Biochemist: The target is the DUF559 domain-containing protein from Stieleria neptunia, possibly just one domain of it.

Target sequence: MLRNRRCRNQKFRREYPIAPYTVDFCCVDLKLIVEVDGKQLQTDEGRQYDQRRDQYLAEQGYQVVRIPGYEALRNPAAVRHQIEHAIDALL

Starting minibinder sequence: HNLGPGEREELEERLNRIMVKINIAYLKIFEGGVAEVKRMIAAGSDPGEIATKRFILELYATYLRRETAKIRFPAKYAKRLEDTAAFLDQ

Co-folded model of the target and the binder:
């Protein structure tokens, strides 16, 4: 049986709830979050929301890797290495 | 300077058409990636490599869903995106 959503044999769950937030992908065992950022205008309120969310996730013991969405398109090998590096640092 | 209602609507339509073309090109790249995963499975490639490539493609699908949700993306292409992404959930 193929195992879905794995990197370095670590399972990631999609749209994982960490109330009051939902994160794009989470490796629960390592408390590692992978977030996909899109191209959009940054507003002051959007930045403040992101800061509060990031602070909350860090307080809960999570680490966050943020991937610009265009990097997954343009350079998937670099994105894979970035995620693998984050996993390796946590093992 | 404020644009009139007709001028704003025309500009918005032109921008939407450009973004649609860009995202169709991105969709084709995504479909190519999923097709490669299907070939790897059929060839009996390493399960770990298949799983990792599927994961990277799910990051791409997340990006495409968000970008196409911001525009009036044609229904036939939206369906292709979701059908292709549904393979990754298997």
């Amino acid at each position: 049986m193929l195992r879905n959503r794995r990197c370095r044999n670590q399972k990631f769950r999609r749209e994982y709830p960490i109330a009051p937030y939902t994160v794009d992908f989470c490796c629960v065992d390592l408390k590692l979050i992978v977030e996909v950022d899109g191209k959009q205008l940054q507003t002051d309120e959007g930045r403040q929301y992101d800061q509060r969310r990031d602070q909350y996730l860090a307080e809960q013991g999570y680490q966050v890797v943020r991937i610009p969405g265009y990097e997954a398109l343009r350079n998937p090998a670099a994105v894979r290495h970035q995620i693998e590096h984050a996993i390796d640092a946590l093992l | 300077h404020n644009l009139g209602p007709g001028e704003r609507e025309e500009l918005e339509e032109r921008l939407n058409r450009i973004m649609v073309k860009i995202n169709i090109a991105y969709l084709k790249i995504f479909e190519g990636g999923v097709a490669e995963v299907k070939r790897m499975i059929a060839a009996g490639s390493d399960p770990g490599e298949i799983a990792t490539k599927r994961f990277i493609l799910e990051l791409y699908a997340t990006y495409l869903r968000r970008e196409t949700a911001k525009i009036r993306f044609p229904a036939k292409y939206a369906k292709r995106l979701e059908d292709t992404a549904a393979f990754l959930d298997q």

Structural biologist: Every structure and outcome here is a computed prediction, with no measured affinity behind it.

Biochemist: If the binder carried T to Y at position 62, would its binding get stronger?

Structural biologist: No, it is predicted to weaken. The binder's T62 rests against target V36. Tyrosine reaches instead to target R14, E15, D24 and F25, hydrogen-bonding to E15 and D24. Meanwhile, binder T52 loses a hydrogen bond to target R6, and binder Q90 loses one to target N4. The bulky ring may gain its contacts by shifting the binder.

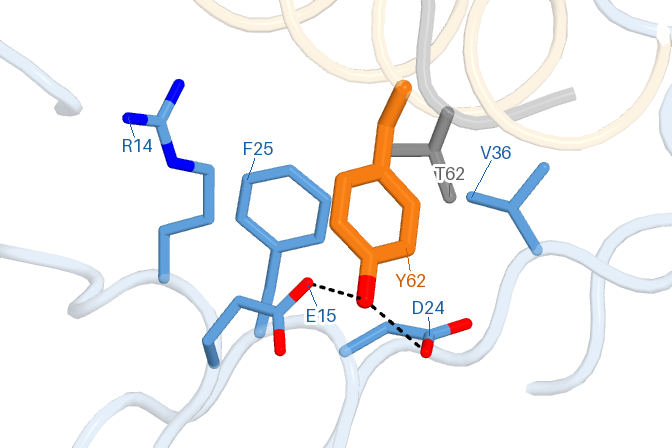
T to Y at position 62 beside target E15, D24 and V36, with the old side chain gray, the new one orange and target residues blue. The close-ups each come from a single predicted structure, whose polar contacts are dashed; only those that persist from model to model count as bonds in the text.

Biochemist: Is a mutant with R to K at position 66 and E to I at position 67 going to bind worse?

Structural biologist: No, about equally in the prediction. Lysine keeps arginine's salt bridge to target D24 and its hydrogen bond to the target's V36 backbone, so either positive side chain seems to serve. Position 67 only grazes the target before and after. Neither swap is kept.

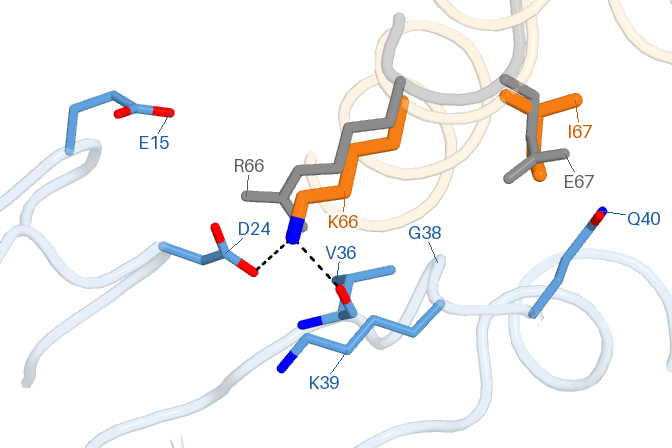
R to K at position 66 and E to I at position 67, near target D24, V36 and G38.

Biochemist: Does E to R at position 58 weaken or strengthen the binder's grip?

Structural biologist: It greatly weakens the predicted grip. The binder's E58 touches target F25 and forms a salt bridge with target R5. Arginine keeps only F25, while binder F55 loses R5 and binder T52 loses its hydrogen bonds to target R6. A long, positive side chain probably repels this arginine-rich loop.

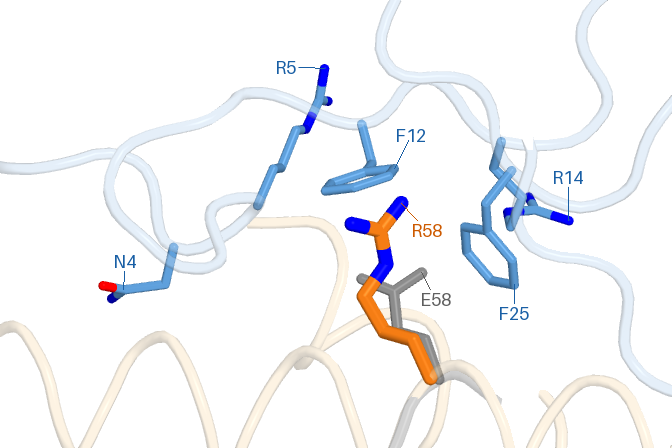
E to R at position 58, with target R5, R14 and F25.

Biochemist: Suppose we introduce I to V at position 50 and L to H at position 59. What happens?

Structural biologist: Predicted binding falls sharply, and no reliable complex emerges. The binder's I50 has no stable target contact, whereas its L59 sits on a hydrophobic patch of target F25, V34 and V36. Polar histidine there is the likelier culprit, though the swaps aren't separated.

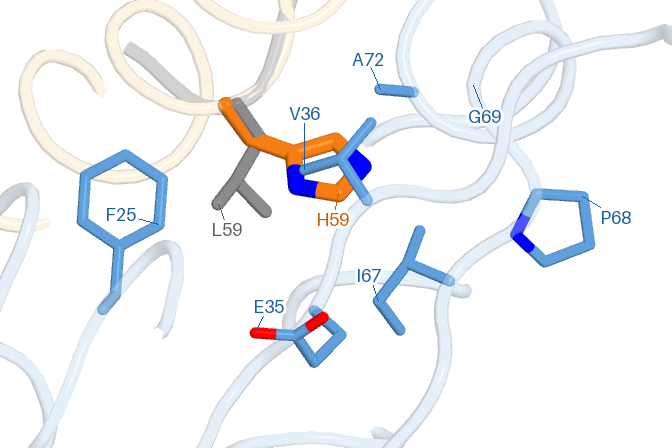
L to H at position 59, overlaid on the earlier design's pose, near target F25 and V36.

Biochemist: Is binding impaired by Q to M at position 90?

Structural biologist: No, it's predicted to be preserved. The binder's last residue gives up a backbone hydrogen bond with target N4, and methionine finds no lasting partner. That bond appears dispensable. The starting sequence remains the best design so far.

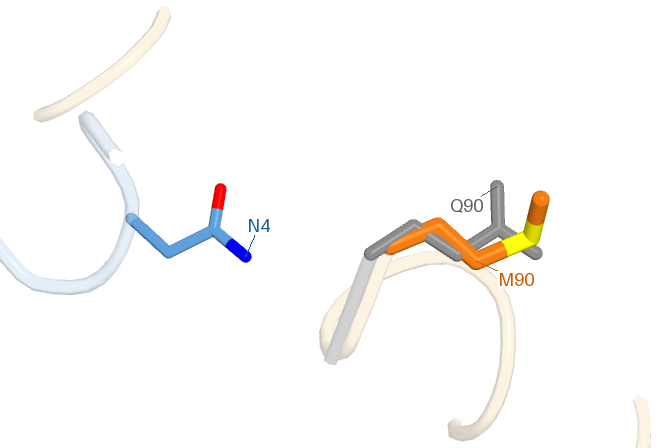
Q to M at position 90, beside target N4.

Biochemist: Would F to Y at position 55, with E to D at position 67, make binding stronger?

Structural biologist: No, it is predicted to be far weaker, with no trustworthy docking. The binder's F55 nestles among target R5, C7, F12, F25 and I83, while its E67 merely brushes target G38. I suspect the added hydroxyl in that largely nonpolar pocket, but this pair can't establish it.

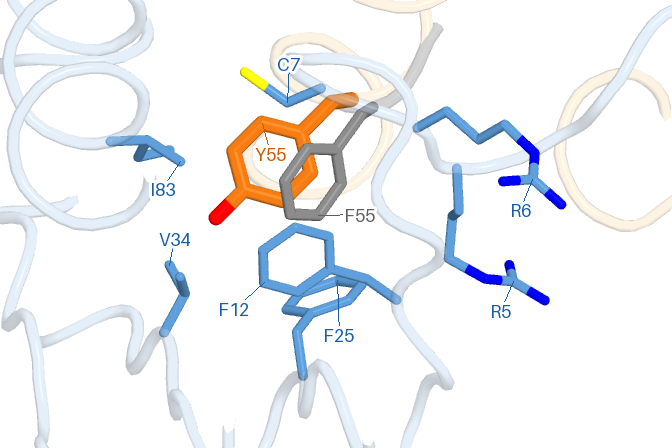
F to Y at position 55, overlaid on the earlier design's pose, among target C7, F12, F25 and I83.

Biochemist: Is the mutant with L to Y at position 59 going to bind worse?

Structural biologist: Yes, worse in the model. Tyrosine retains leucine's partners, adds target I67, A72 and V79, and hydrogen-bonds to the I67 backbone. But binder I29 loses target L73, and binder I56 loses target P76. The larger ring may disturb how its neighbors sit.

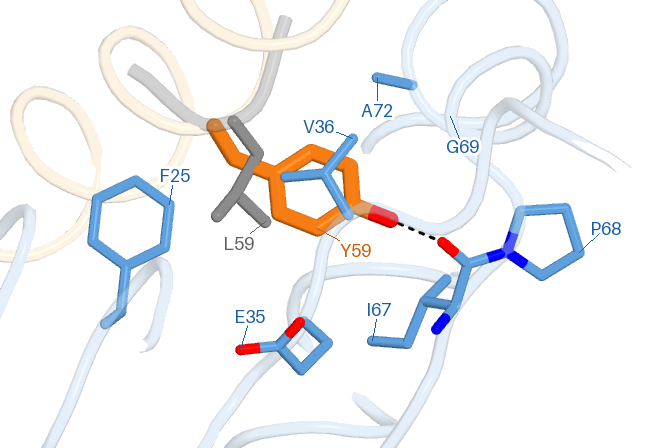
L to Y at position 59, with target F25, V36, I67 and A72.

Biochemist: Do E to K at position 49 and I to M at position 50 loosen or tighten the grip?

Structural biologist: They loosen the predicted grip. The binder's E49 pairs with target R80, a salt bridge lysine cannot make, and binder F55 also loses target I83. Position 50 has no regular partner either way, so the charge reversal is the more plausible cause.

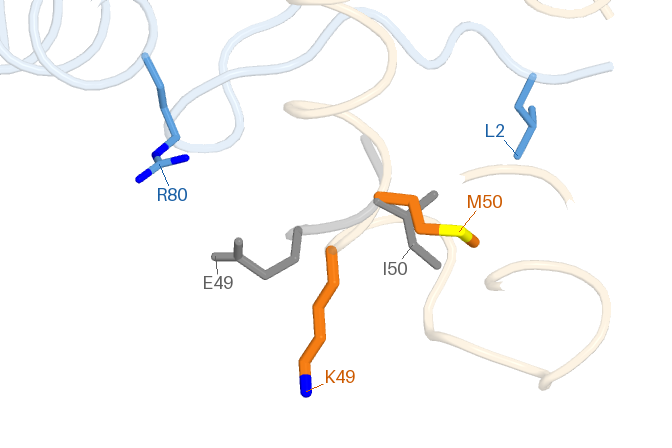
E to K at position 49 and I to M at position 50, with target L2 and R80.

Biochemist: Suppose the binder has K to R at position 70. What happens to binding?

Structural biologist: Probably little, according to the prediction. Lysine has no consistent target contact, and arginine only skims target G38 and K39. This conservative swap at the interface's edge isn't carried forward.

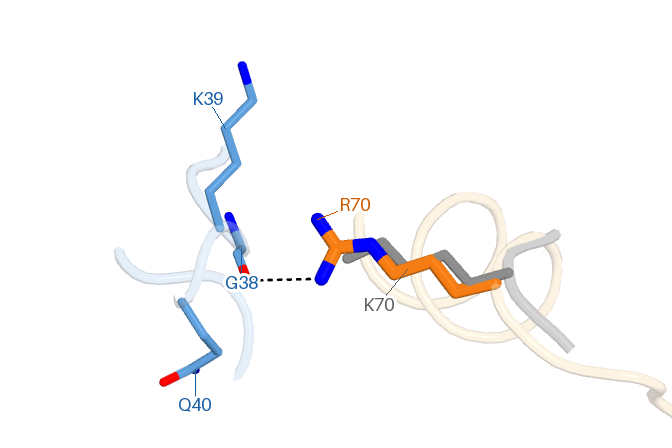
K to R at position 70, near target G38, K39 and Q40.

Biochemist: Is binding impaired by E to S at position 58 together with E to Q at position 67?

Structural biologist: Not at all; predicted binding is enhanced. Serine gives up the salt bridge to target R5 but still touches R5 and F25, while glutamine loses a faint contact with target G38. Binder A51 now lies against target R6 with a backbone-to-backbone hydrogen bond, and binder F55 gains target V34. A small residue at 58 may let the target's loop settle closer, though neither swap can take sole credit. Both are kept, making this the best design so far.

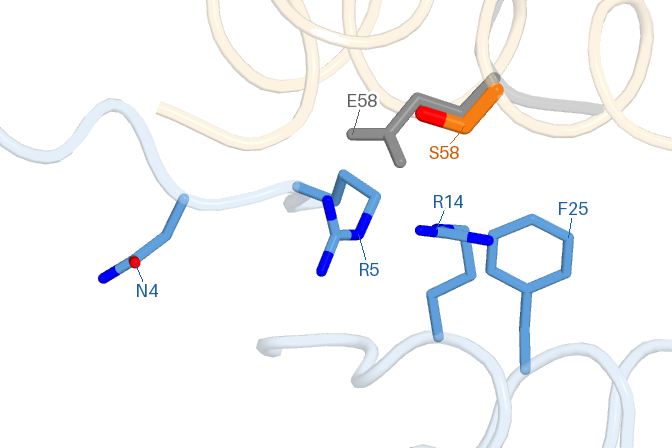
E to S at position 58, with target R5, R14 and F25.

Biochemist: If that design carried F to W at position 55 and S to Y at position 58, would it bind more strongly?

Structural biologist: No, the model has it much weaker. Tryptophan loses target R5 and C7, and tyrosine trades target R5 for R14. Binder A51 and T52 both lose their backbone pairing with target R6. Together, the bigger rings seem to crowd that loop away.

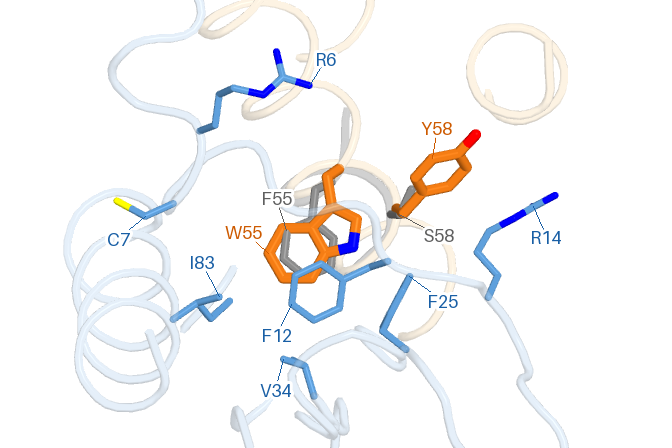
F to W at position 55 and S to Y at position 58, with target R6, C7, R14 and F25.

Biochemist: Will S to Q at position 58 plus L to V at position 59 bind worse?

Structural biologist: Yes, that's the prediction. Glutamine loses target R5, the shorter valine no longer reaches target V34, and binder A51 loses its hydrogen bond to target R6. Extra length at 58, a less well filled patch at 59, or both could be responsible.

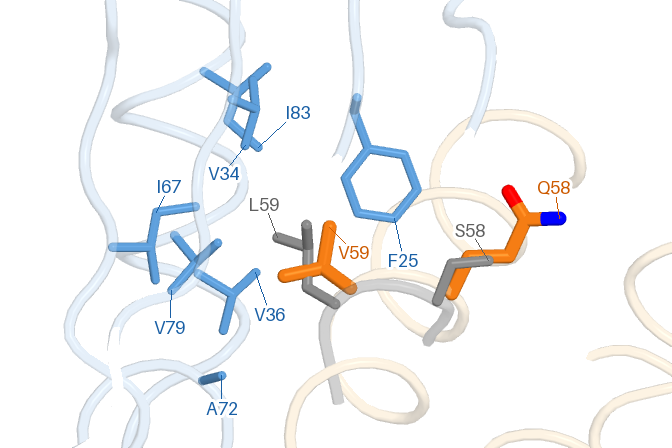
S to Q at position 58 and L to V at position 59, near target F25, V34 and V36.

Biochemist: Does F to Y at position 55, on its own, weaken or strengthen the grip?

Structural biologist: It weakens the predicted grip drastically. Tyrosine keeps most of phenylalanine's partners and adds target R6, but both it and binder L59 lose target V34. Here the hydroxyl is the only difference, which suggests the pocket poorly accommodates a buried polar group.

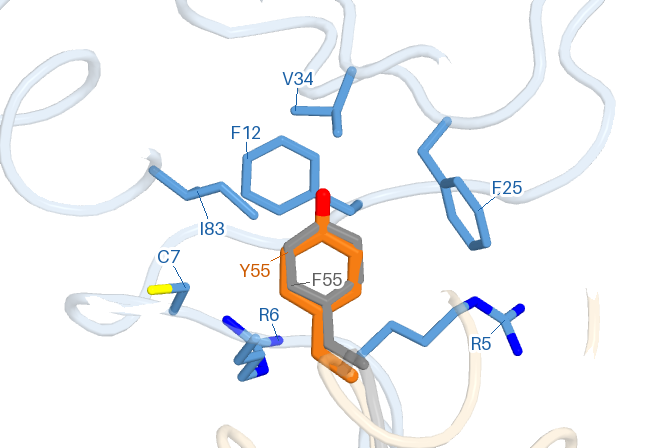
F to Y at position 55, among target R6, F12, F25 and V34.

Biochemist: Suppose we introduce E to I at position 49 and R to F at position 66. What follows?

Structural biologist: Binding is expected to weaken. The salt bridges to target R80 and D24 vanish, along with the hydrogen bond to the target's V36 backbone. Isoleucine finds no steady partner, and phenylalanine scarcely meets target G38. These sites seem to prefer complementary charges, though I can't apportion the loss.

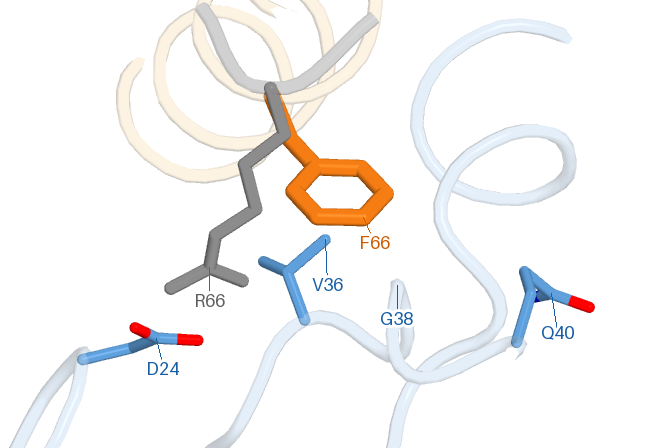
R to F at position 66, with target D24, V36 and G38.

Biochemist: Is binding impaired by P to S at position 47?

Structural biologist: No, it holds level in the prediction. Neither proline nor serine makes a persistent target contact in this comparison, so there seems little to gain or lose. Proline stays.

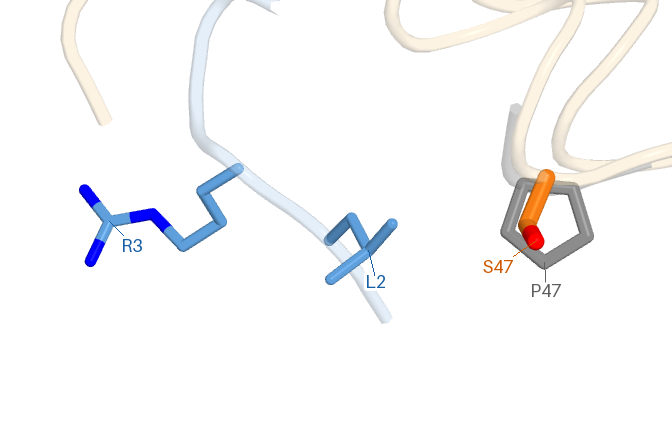
P to S at position 47, near target L2 and R3.

Biochemist: Would binding get stronger with F to Q at position 55?

Structural biologist: No, predicted binding collapses, leaving no dependable placement on the target. A flexible, polar amide presumably cannot replace the ring's packing against target C7, F12, F25, V34 and I83.

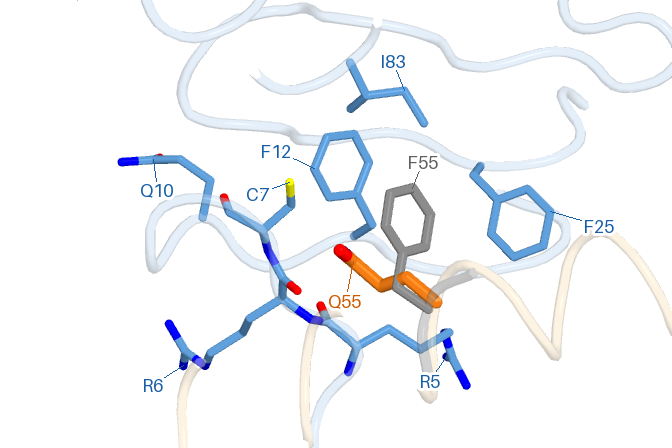
F to Q at position 55, overlaid on the earlier design's pose, among target C7, F12, F25 and I83.

Biochemist: Is the mutant with Y to Q at position 60 going to bind worse?

Structural biologist: No, it's predicted to bind better. Tyrosine simply leans on target L73. Glutamine keeps that contact, adds target A72 and hydrogen-bonds to its backbone, while binder Y63 also gains L73. The slimmer amide appears well suited to this backbone site. The swap joins S58 and Q67 in the best design so far.

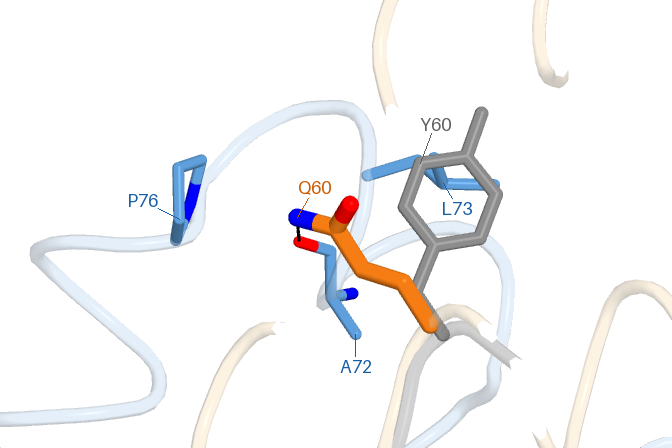
Y to Q at position 60, with target A72, L73 and P76.

Biochemist: Do Y to R at position 26 and L to K at position 59 weaken or strengthen the grip?

Structural biologist: They severely weaken the predicted grip, and no credible bound arrangement appears. The binder's Y26 normally covers target L73, and its L59 covers target F25, V34 and V36. Placing charges against these nonpolar surfaces is probably costly, though either swap could dominate.

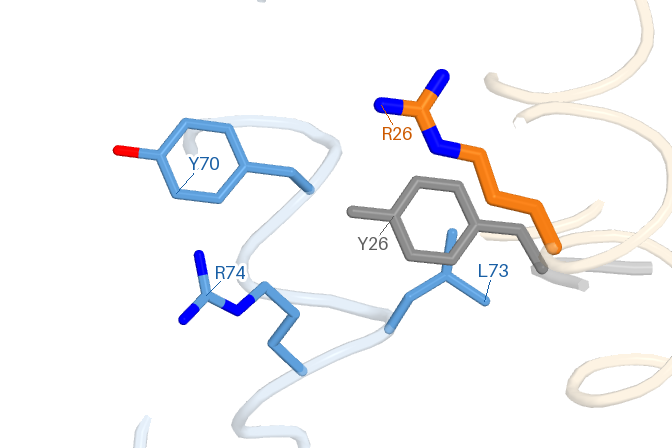
Y to R at position 26, overlaid on the earlier design's pose, near target Y70, L73 and R74.

Biochemist: Which design is best overall?

Structural biologist: The one with E to S at position 58, Y to Q at position 60 and E to Q at position 67. It is predicted to bind far better than the start, with a confidently modelled interface in which binder Q67 also hydrogen-bonds to target Q40.

Final sequence: HNLGPGEREELEERLNRIMVKINIAYLKIFEGGVAEVKRMIAAGSDPGEIATKRFILSLQATYLRRQTAKIRFPAKYAKRLEDTAAFLDQ

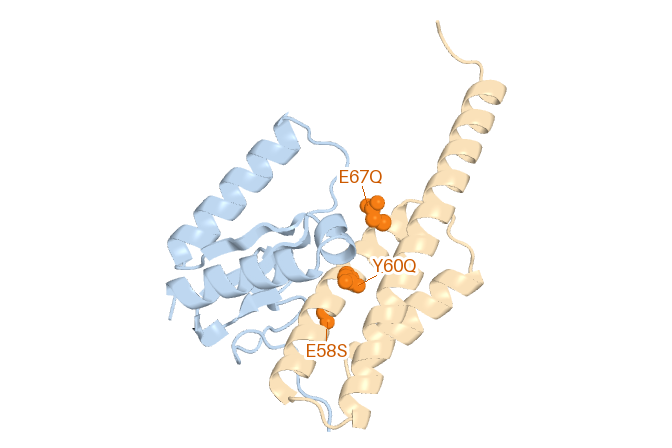
The whole final complex, with the target pale blue, the binder pale orange and side chains that differ from the start as orange spheres.

Biochemist: So what does this target want from a binder?

Structural biologist: The predictions favor a closely fitted hydrophobic center on the binder's second helix: phenylalanine at 55 in the pocket lined by target C7, F12, F25, V34 and I83, and leucine at 59 over target F25, V34 and V36. From the first helix, binder Y26 and I29 cover target L73.

Around that center, they favor glutamine at 60 for the target's A72 backbone, and small serine at 58, judged alongside glutamine at 67, with binder A51 and T52 pairing with the backbone of target R6. They also favor a negative charge at 49 facing target R80 and a positive one at 66 facing target D24, although those positions only change alongside others. Binder positions 47, 70 and 90 tolerate the swaps tried.

The predictions disfavor polar groups at 55 and 59, long or positive side chains at 58, and tyrosine at 59 or 62, where extra contacts come at the expense of existing ones.